# Side-chain replacements in a minibinder against a bacterial plasmid stabilization protein

The site on this bacterial plasmid stabilization protein poses a problem of mixed chemistry. Leucine, valine, methionine and aromatic side chains lie among lysines and acidic residues, on a largely helical surface flanked by a strand and loops. A binder must cover the nonpolar groups while accommodating the charges beside them.

Target sequence: MGKYKIEFSKPAVKDYMKLPKDYKVLVDLALLKLSEGLPVDIKPLRGEKDIYRLRVGRYRILFLIIEDTLVITKIGPRGDVYK

Starting design: MKKKEYKELAKKIGQKLIKFFKELVEKGKLESSEEVIKKAKKALEKFNKLFEKLFKEAGEKDREALAEAHLPALASFIQKAREVIEKIKKKEKQ

Folding the sequences together gives this model.
């Protein structure tokens, strides 16, 4: 992964604010690692062409890569985020 | 408090976060990217605690404004932390 700027969609802002306190920090750090190109747990989302998921414990972060920007589109627990 | 005032507060908190982080990095010895991540964690814990308190005390309309200001401040911090990590990577190559 290259070096990226981070943006949040409006739905993703709401998702982020719902995160448990402990998970907000863990997600922040994972996003820093992702944006810097350090090792993180990412995979392409199955059945989707341009969507990726970042795993942070029980939560998943869905994102798109558009030029030099990672656009966070959804954050949620495993069971909810893929719906 | 109005949406504009919450944006200014978020900016000030973000600036304090960045200053606190830089001081932690400068006080440390020569470090790897992983140690910079540990210091970033400490700064983010403080940052999120301050915003959580404001978010809890705010009314419903004010909470939306705080959330909308919070994420750009986080993005700015991430950018600054990347700059520090890249400086360390350059020194490690030399």
């Amino acid at each position: 992964m290259g070096k990226y700027k981070i943006e949040f969609s409006k739905p993703a802002v709401k998702d982020y604010m719902k995160l448990p306190k402990d998970y907000k920090v863990l997600v922040d750090l994972a996003l820093l690692k992702l944006s810097e190109g350090l090792p993180v747990d990412i995979k392409p989302l199955r059945g989707e062409k341009d969507i990726y998921r970042l795993r942070v414990g029980r939560y998943r972060i869905l994102f798109l890569i558009i030029e030099d920007t990672l656009v966070i589109t959804k954050i949620g627990p495993r069971g909810d985020v893929y719906k | 408090m109005k949406k504009k005032e919450y944006k200014e507060l978020a900016k000030k908190i973000g600036q304090k976060l960045i200053k606190f982080f830089k001081e932690l990095v400068e006080k440390g010895k020569l470090e790897s990217s992983e140690e910079v991540i540990k210091k970033a964690k400490k700064a983010l814990e403080k940052f999120n605690k301050l915003f959580e308190k404001l978010f809890k005390e705010a009314g419903e309309k004010d909470r939306e404004a705080l959330a909308e200001a919070h994420l750009p401040a986080l993005a700015s911090f991430i950018q600054k932390a990347r700059e520090v990590i890249e400086k360390i990577k350059k020194k490690e190559k030399q």

The starting design is a 94-residue minibinder that meets the target through its second and third helices. Each variant is built on the current lead, initially this design, and compared with it. Every structure and outcome here is computed, and none rests on a binding measurement.

1. Replacing binder Glu68 with Gln and Glu86 with Lys, both in helix 3, is predicted to be damaging. Glu68 only grazes target Val13, and Gln makes no lasting contact. Glu86 sits near the like charge of target Glu36 but forms a salt bridge with target Lys3, whereas Lys86 merely brushes target Gly2 and Glu36. Trading that bridge for a positive charge near Lys3 may be the cost, although the two replacements cannot be separated. The starting design remains the lead.

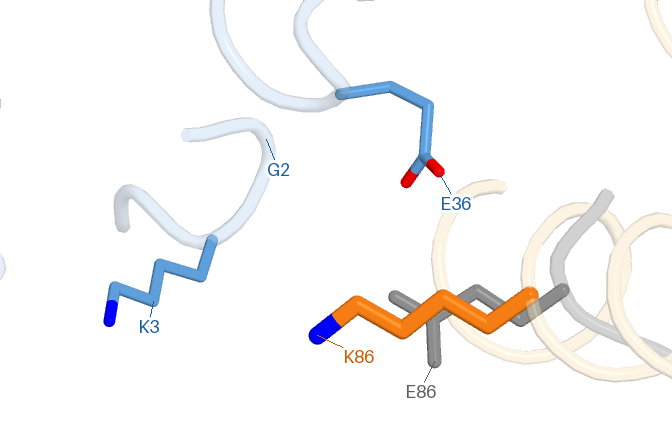
Binder Glu86 to Lys beside target Gly2, Lys3 and Glu36, with the old side chain in gray, the new one in orange and target residues in blue. The close-ups each come from a single predicted structure, whose polar contacts are dashed; the description keeps to bonds found in a majority of the models.

2. The variant with Ile78 to Gln and Lys89 to Leu, both in helix 3, is predicted to bind much more weakly. In the lead, Ile78 rests against target Leu32 and Lys89 pairs with target Glu36. The variant has no reliable bound structure, so its contacts are unknown. A polar amide facing a leucine and a hydrocarbon facing a carboxylate are both plausible mismatches, and neither is kept.

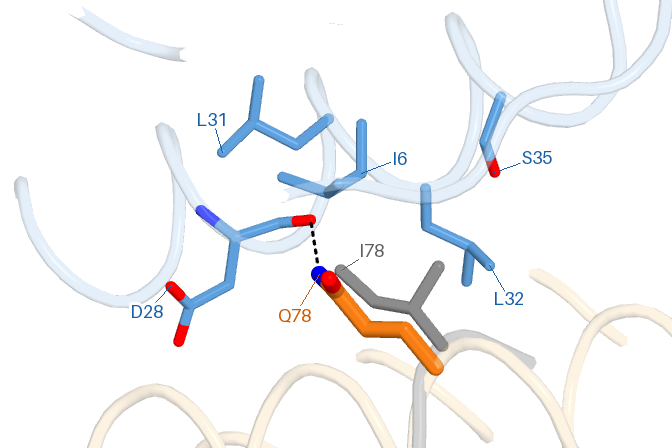
Binder Ile78 to Gln, with target Ile6, Asp28, Leu31, Leu32 and Ser35.

3. His70 to Val, in helix 3, is predicted to be tolerated, with no clear change. The histidine lies against target Tyr16 and Met17, while the shorter valine keeps no steady contact. Elsewhere, binder Asn48 gains a hydrogen bond to Tyr16 and binder Arg82 loses one to the backbone of target Tyr4. The histidine's packing thus appears dispensable, but the lead stays as it is.

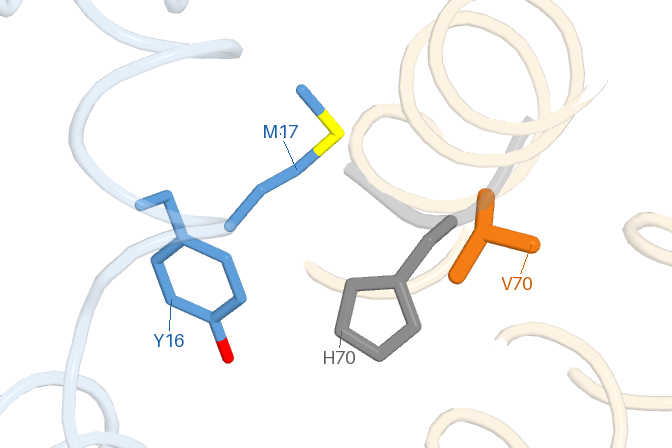
Binder His70 to Val, with target Tyr16 and Met17.

4. Ile37 to Leu, in helix 2, leaves predicted binding about the same. Both isomers contact target Leu32 and Lys33, and leucine also reaches target Leu38. The position seems to accept either shape of hydrocarbon, and the added contact brings no evident benefit. Ile37 is retained.

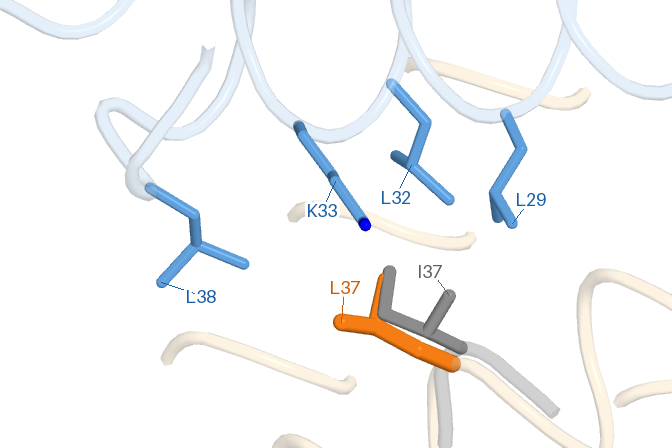
Binder Ile37 to Leu, with target Leu29, Leu32, Lys33 and Leu38.

5. Combining Ala40 to Pro in helix 2 with Ile78 to Val in helix 3 is predicted to be severely damaging. In the lead, Ala40 lightly touches target Leu29 and Leu32, and Ile78 packs against Leu32. No dependable complex emerges for the variant. Proline lacks a backbone amide hydrogen and may distort the middle of the helix, while valine offers the target one carbon fewer. Either could contribute, and both are discarded.

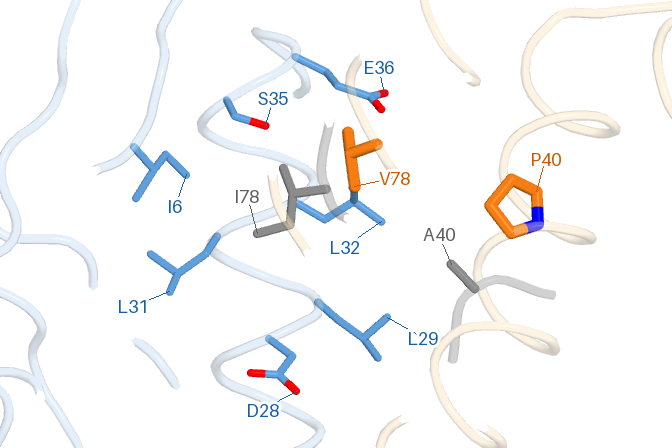
Binder Ile78 to Val and Ala40 to Pro, with target residues including Leu29, Leu31 and Leu32.

6. With Lys89 to Glu alone, the design is predicted to bind far more weakly. This lysine, late in helix 3, forms a salt bridge with target Glu36, and after the charge reversal the binder cannot be placed with confidence. The likely reason is that attraction becomes repulsion, in a spot where binder Glu86 already crowds the same target carboxylate. Lys89 stays.

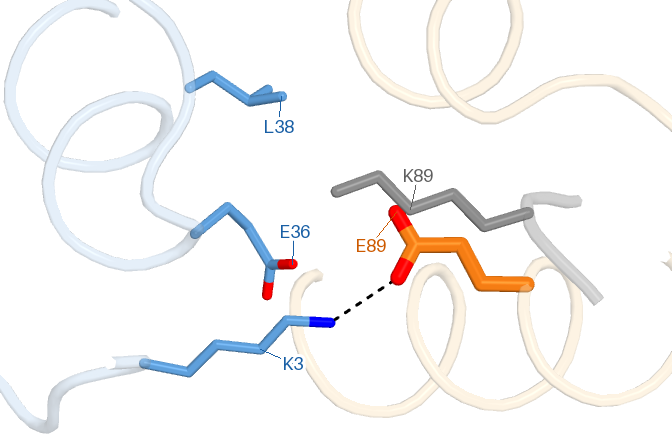
Binder Lys89 to Glu, with target Lys3, Glu36 and Leu38.

7. Together, Glu52 to Asn in helix 2 and His70 to Ala and Ala81 to Val in helix 3 are predicted to be damaging. Glu52 scarcely reaches target Lys24, whereas Asn hydrogen-bonds to it and touches target Lys21. Ala70 gives up the contacts with target Tyr16 and Met17, and Val81 meets target Leu32 just as alanine does. Since position 70 loses the same contacts harmlessly in variant 3, the contacts offer no clear explanation. The lead is unchanged.

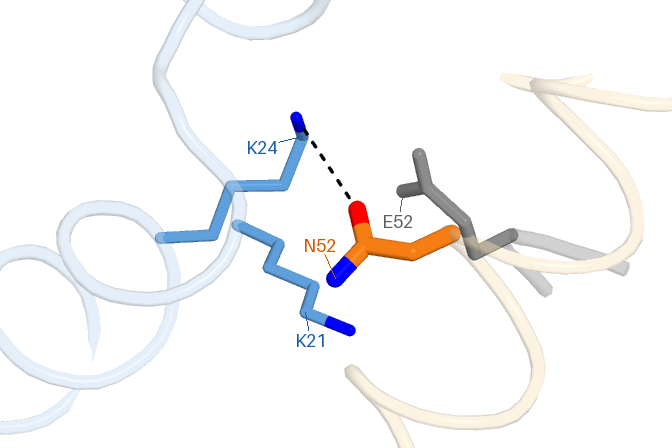
Binder Glu52 to Asn, with target Lys21 and Lys24.

8. Leu44 to Ala in helix 2, paired with Glu86 to Gln in helix 3, is predicted to weaken binding greatly. In the lead, Leu44 covers target Asp28 and Leu29, and Glu86 bridges to target Lys3. The variant yields no trustworthy bound arrangement. Removing nonpolar surface and a charge pair at once may be too much, but neither replacement can be singled out, and neither is adopted.

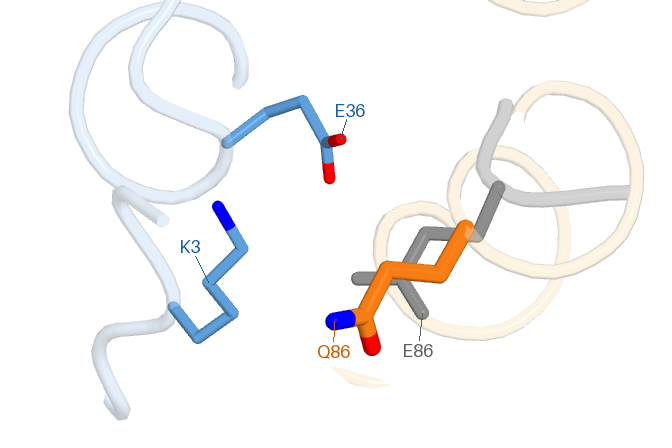
Binder Glu86 to Gln, with target Lys3 and Glu36.

9. The variant carrying Ser33 to Pro and Asn48 to His in helix 2, with His70 to Phe in helix 3, is predicted to bind more tightly. Asn48 hydrogen-bonds to target Asp28; His48 bonds to both Asp28 and Tyr16 and packs against Tyr16, Lys24 and Val25. A ring that offers both polar nitrogens and a flat face plausibly suits this mixed patch. Pro33, at the start of its helix where proline fits easily, adds a contact with target Leu38, and Phe70 keeps Tyr16 but leaves Met17. Elsewhere, binder Glu52 gains a salt bridge with target Lys21, and Glu86 loses its bridge to Lys3. The credit belongs to the set, and all three enter the new lead.

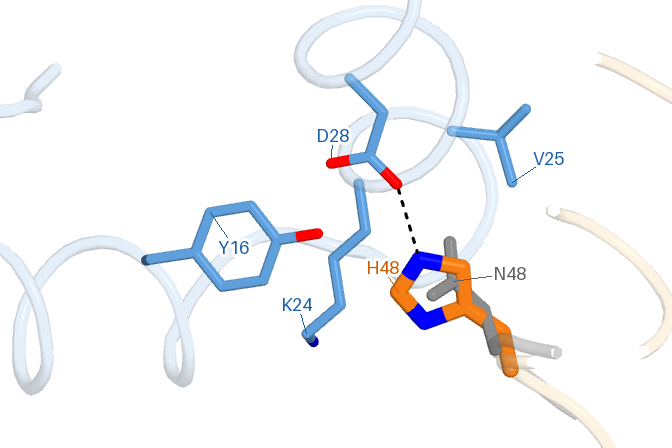
Binder Asn48 to His, with target Tyr16, Lys24, Val25 and Asp28.

10. Pro33 to Thr with Ala40 to Tyr, both in helix 2, is predicted to be damaging. Threonine has only a glancing contact with target Leu38, where proline packs. Tyr40 goes well beyond alanine's light touch, lying against target Leu29 and Leu32 and hydrogen-bonding to the backbone of Asp28. However, binder Ile37 loses Leu32, and Glu52 switches from target Lys21 to Lys24. The large ring may displace its neighbours, or proline may matter to the helix start. Both replacements are dropped.

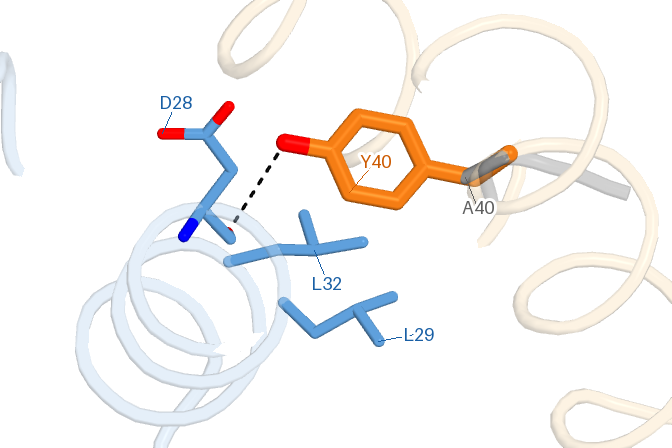
Binder Ala40 to Tyr, with target Asp28, Leu29 and Leu32.

11. Glu45 to Arg, in helix 2, is predicted to be tolerated without gain. Both side chains rest against target Val25, presumably through their methylene groups. Unlike position 89, this one has no charged contact on the target, which may be why reversing its charge matters little. The current lead keeps Glu45.

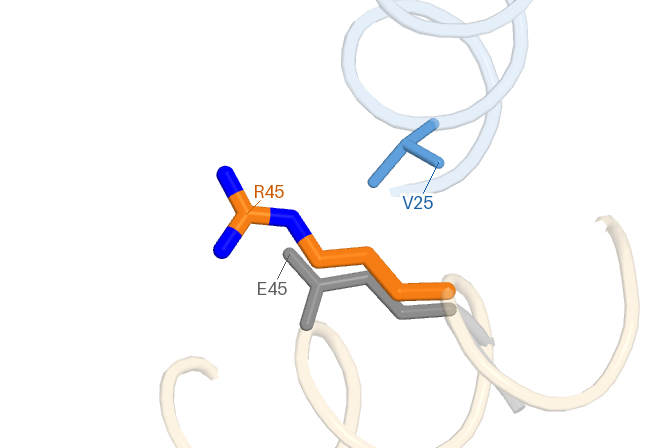
Binder Glu45 to Arg, with target Val25.

12. Predicted binding is essentially unchanged by Leu44 to Ser in helix 2. Leucine packs against target Asp28 and Leu29, while serine gives up Leu29 and hydrogen-bonds to Asp28. The new bond may offset the lost packing, an option that alanine lacks in variant 8, although that variant has a different background and a second replacement. Leu44 remains.

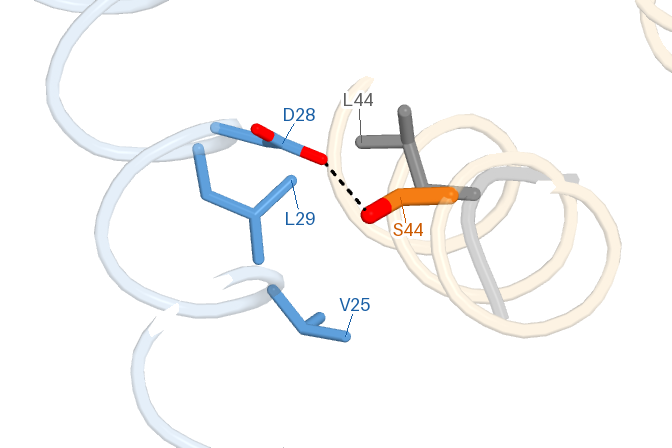
Binder Leu44 to Ser, with target Val25, Asp28 and Leu29.

13. Glu86 to Ser, in helix 3, is predicted to be advantageous. In the current lead the glutamate no longer pairs with target Lys3, yet still lies against the like-charged target Glu36. Serine removes that probable repulsion and hydrogen-bonds to Lys3. Binder Ile78 and Ile85 gain target Leu31 and Leu32, respectively, while Pro33 and Ile37 lose Leu38 and Leu32. Lys and Gln also remove the negative charge, but appear in damaging pairs while the Lys3 bridge is still there to lose, so context or size may matter too. Ser86 is carried forward.

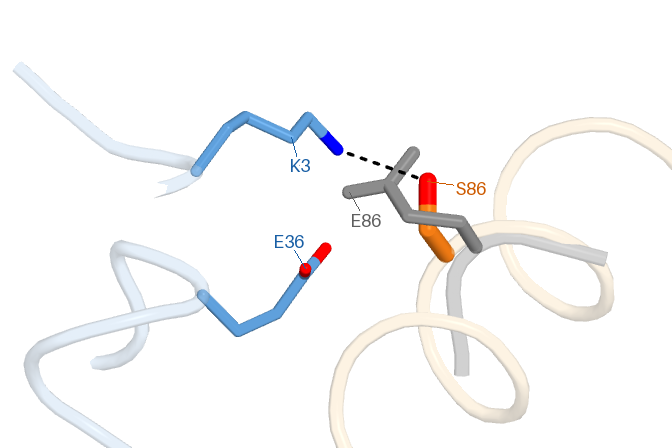
Binder Glu86 to Ser, with target Lys3 and Glu36.

14. With Ala67 to Gln in helix 3, the design is predicted to bind more weakly. Both residues contact target Met17, so the longer side chain finds no new partner, and binder Ile78 loses target Leu31. A polar amide may fit poorly where a methyl group meets methionine, and may shift the helix slightly. Ala67 is kept.

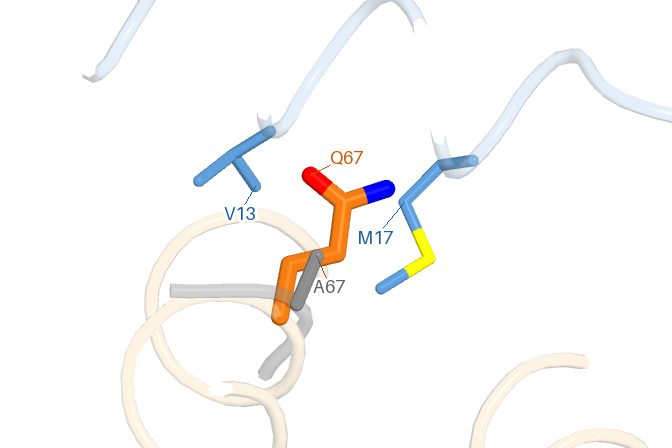
Binder Ala67 to Gln, with target Val13 and Met17.

15. Lys41 to Asn and Phe55 to Leu in helix 2, together with Glu64 to Met in helix 3, are predicted to be tolerated, with little net effect. Asn41 maintains the contact with target Leu29, and Leu55 the one with Met17. Met64 exchanges a salt bridge with target Lys14 for packing against Val13 and Lys14. Each replacement may be neutral, or gains and losses may cancel. None joins the lead.

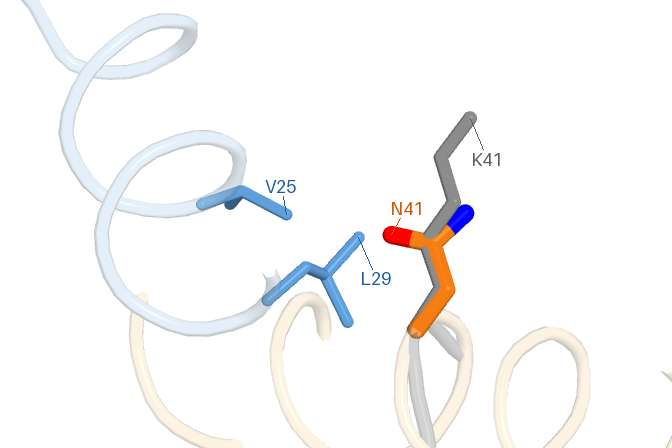
Binder Lys41 to Asn, with target Val25 and Leu29.

16. The combination of Glu52 to Asp in helix 2 and Gln79 to Glu in helix 3 is predicted to bind more tightly. The shorter Asp52 loses the salt bridge with target Lys21 and has no steady partner. Gln79 grazes target Tyr4 and Lys5, and Glu79 grazes only Lys5. These contacts do not account for the gain, although added negative charge near target Lys3 and Lys5 could help at longer range. Both replacements are kept.

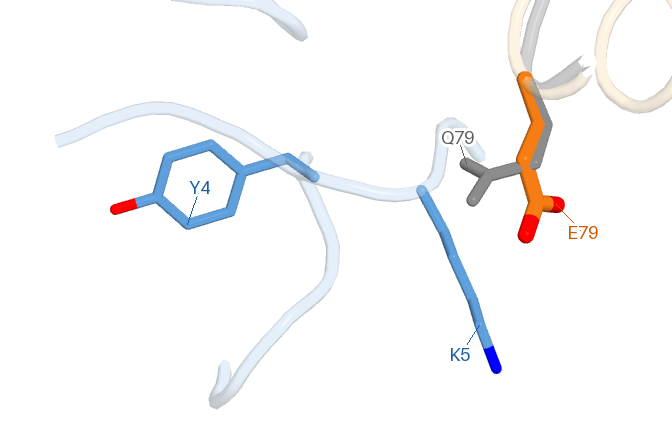
Binder Gln79 to Glu, with target Tyr4 and Lys5.

Variant 16 is the best design overall. It carries Pro33, His48, Asp52, Phe70, Glu79 and Ser86, has a confidently modelled interface, and is predicted to bind far more tightly than the starting design.

Final design: MKKKEYKELAKKIGQKLIKFFKELVEKGKLESPEEVIKKAKKALEKFHKLFDKLFKEAGEKDREALAEAFLPALASFIEKAREVISKIKKKEKQ

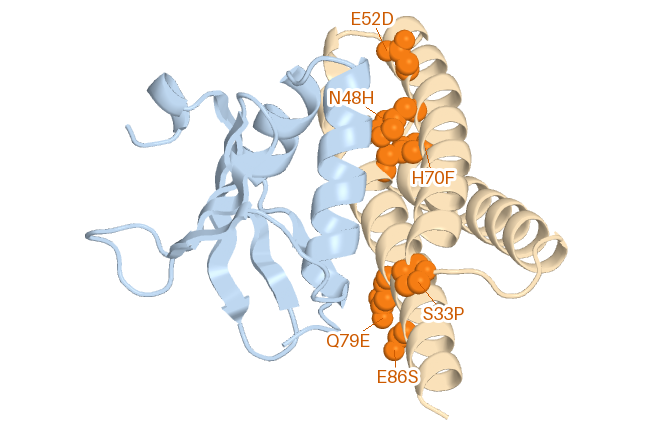
The whole final complex, with the target in pale blue, the binder in pale orange and side chains that differ from the start as orange spheres.

For this target, the predictions favor a continuous nonpolar face. Binder Ile78, Ala81 and Ile85 cover target Leu32, with Ile78 also reaching Leu31. Binder Leu71 meets target Phe8, Val13 and Tyr16, and Leu74 lies against Tyr16 and Asp28. Binder Phe51, Phe55 and Ala67 surround target Met17. Several of these are never varied, so their importance is inferred from the modelled structure.

The favored polar contacts centre on two target acids. At Asp28, binder His48 hydrogen-bonds to both the carboxylate and Tyr16, although its benefit is seen only within a group of replacements. At Glu36, the predictions favor positive partners, binder Lys89 and Arg82, with a small neutral serine at position 86 bonding to target Lys3. Binder positions 37, 44, 45 and 70 each tolerate an alternative side chain.

The predictions argue most clearly against glutamate at binder position 89 and glutamine at 67. With less certainty, because these occur only in combinations, they disfavor proline or tyrosine at 40 and a smaller or polar side chain at 78. Added contacts alone do not ensure tighter predicted binding.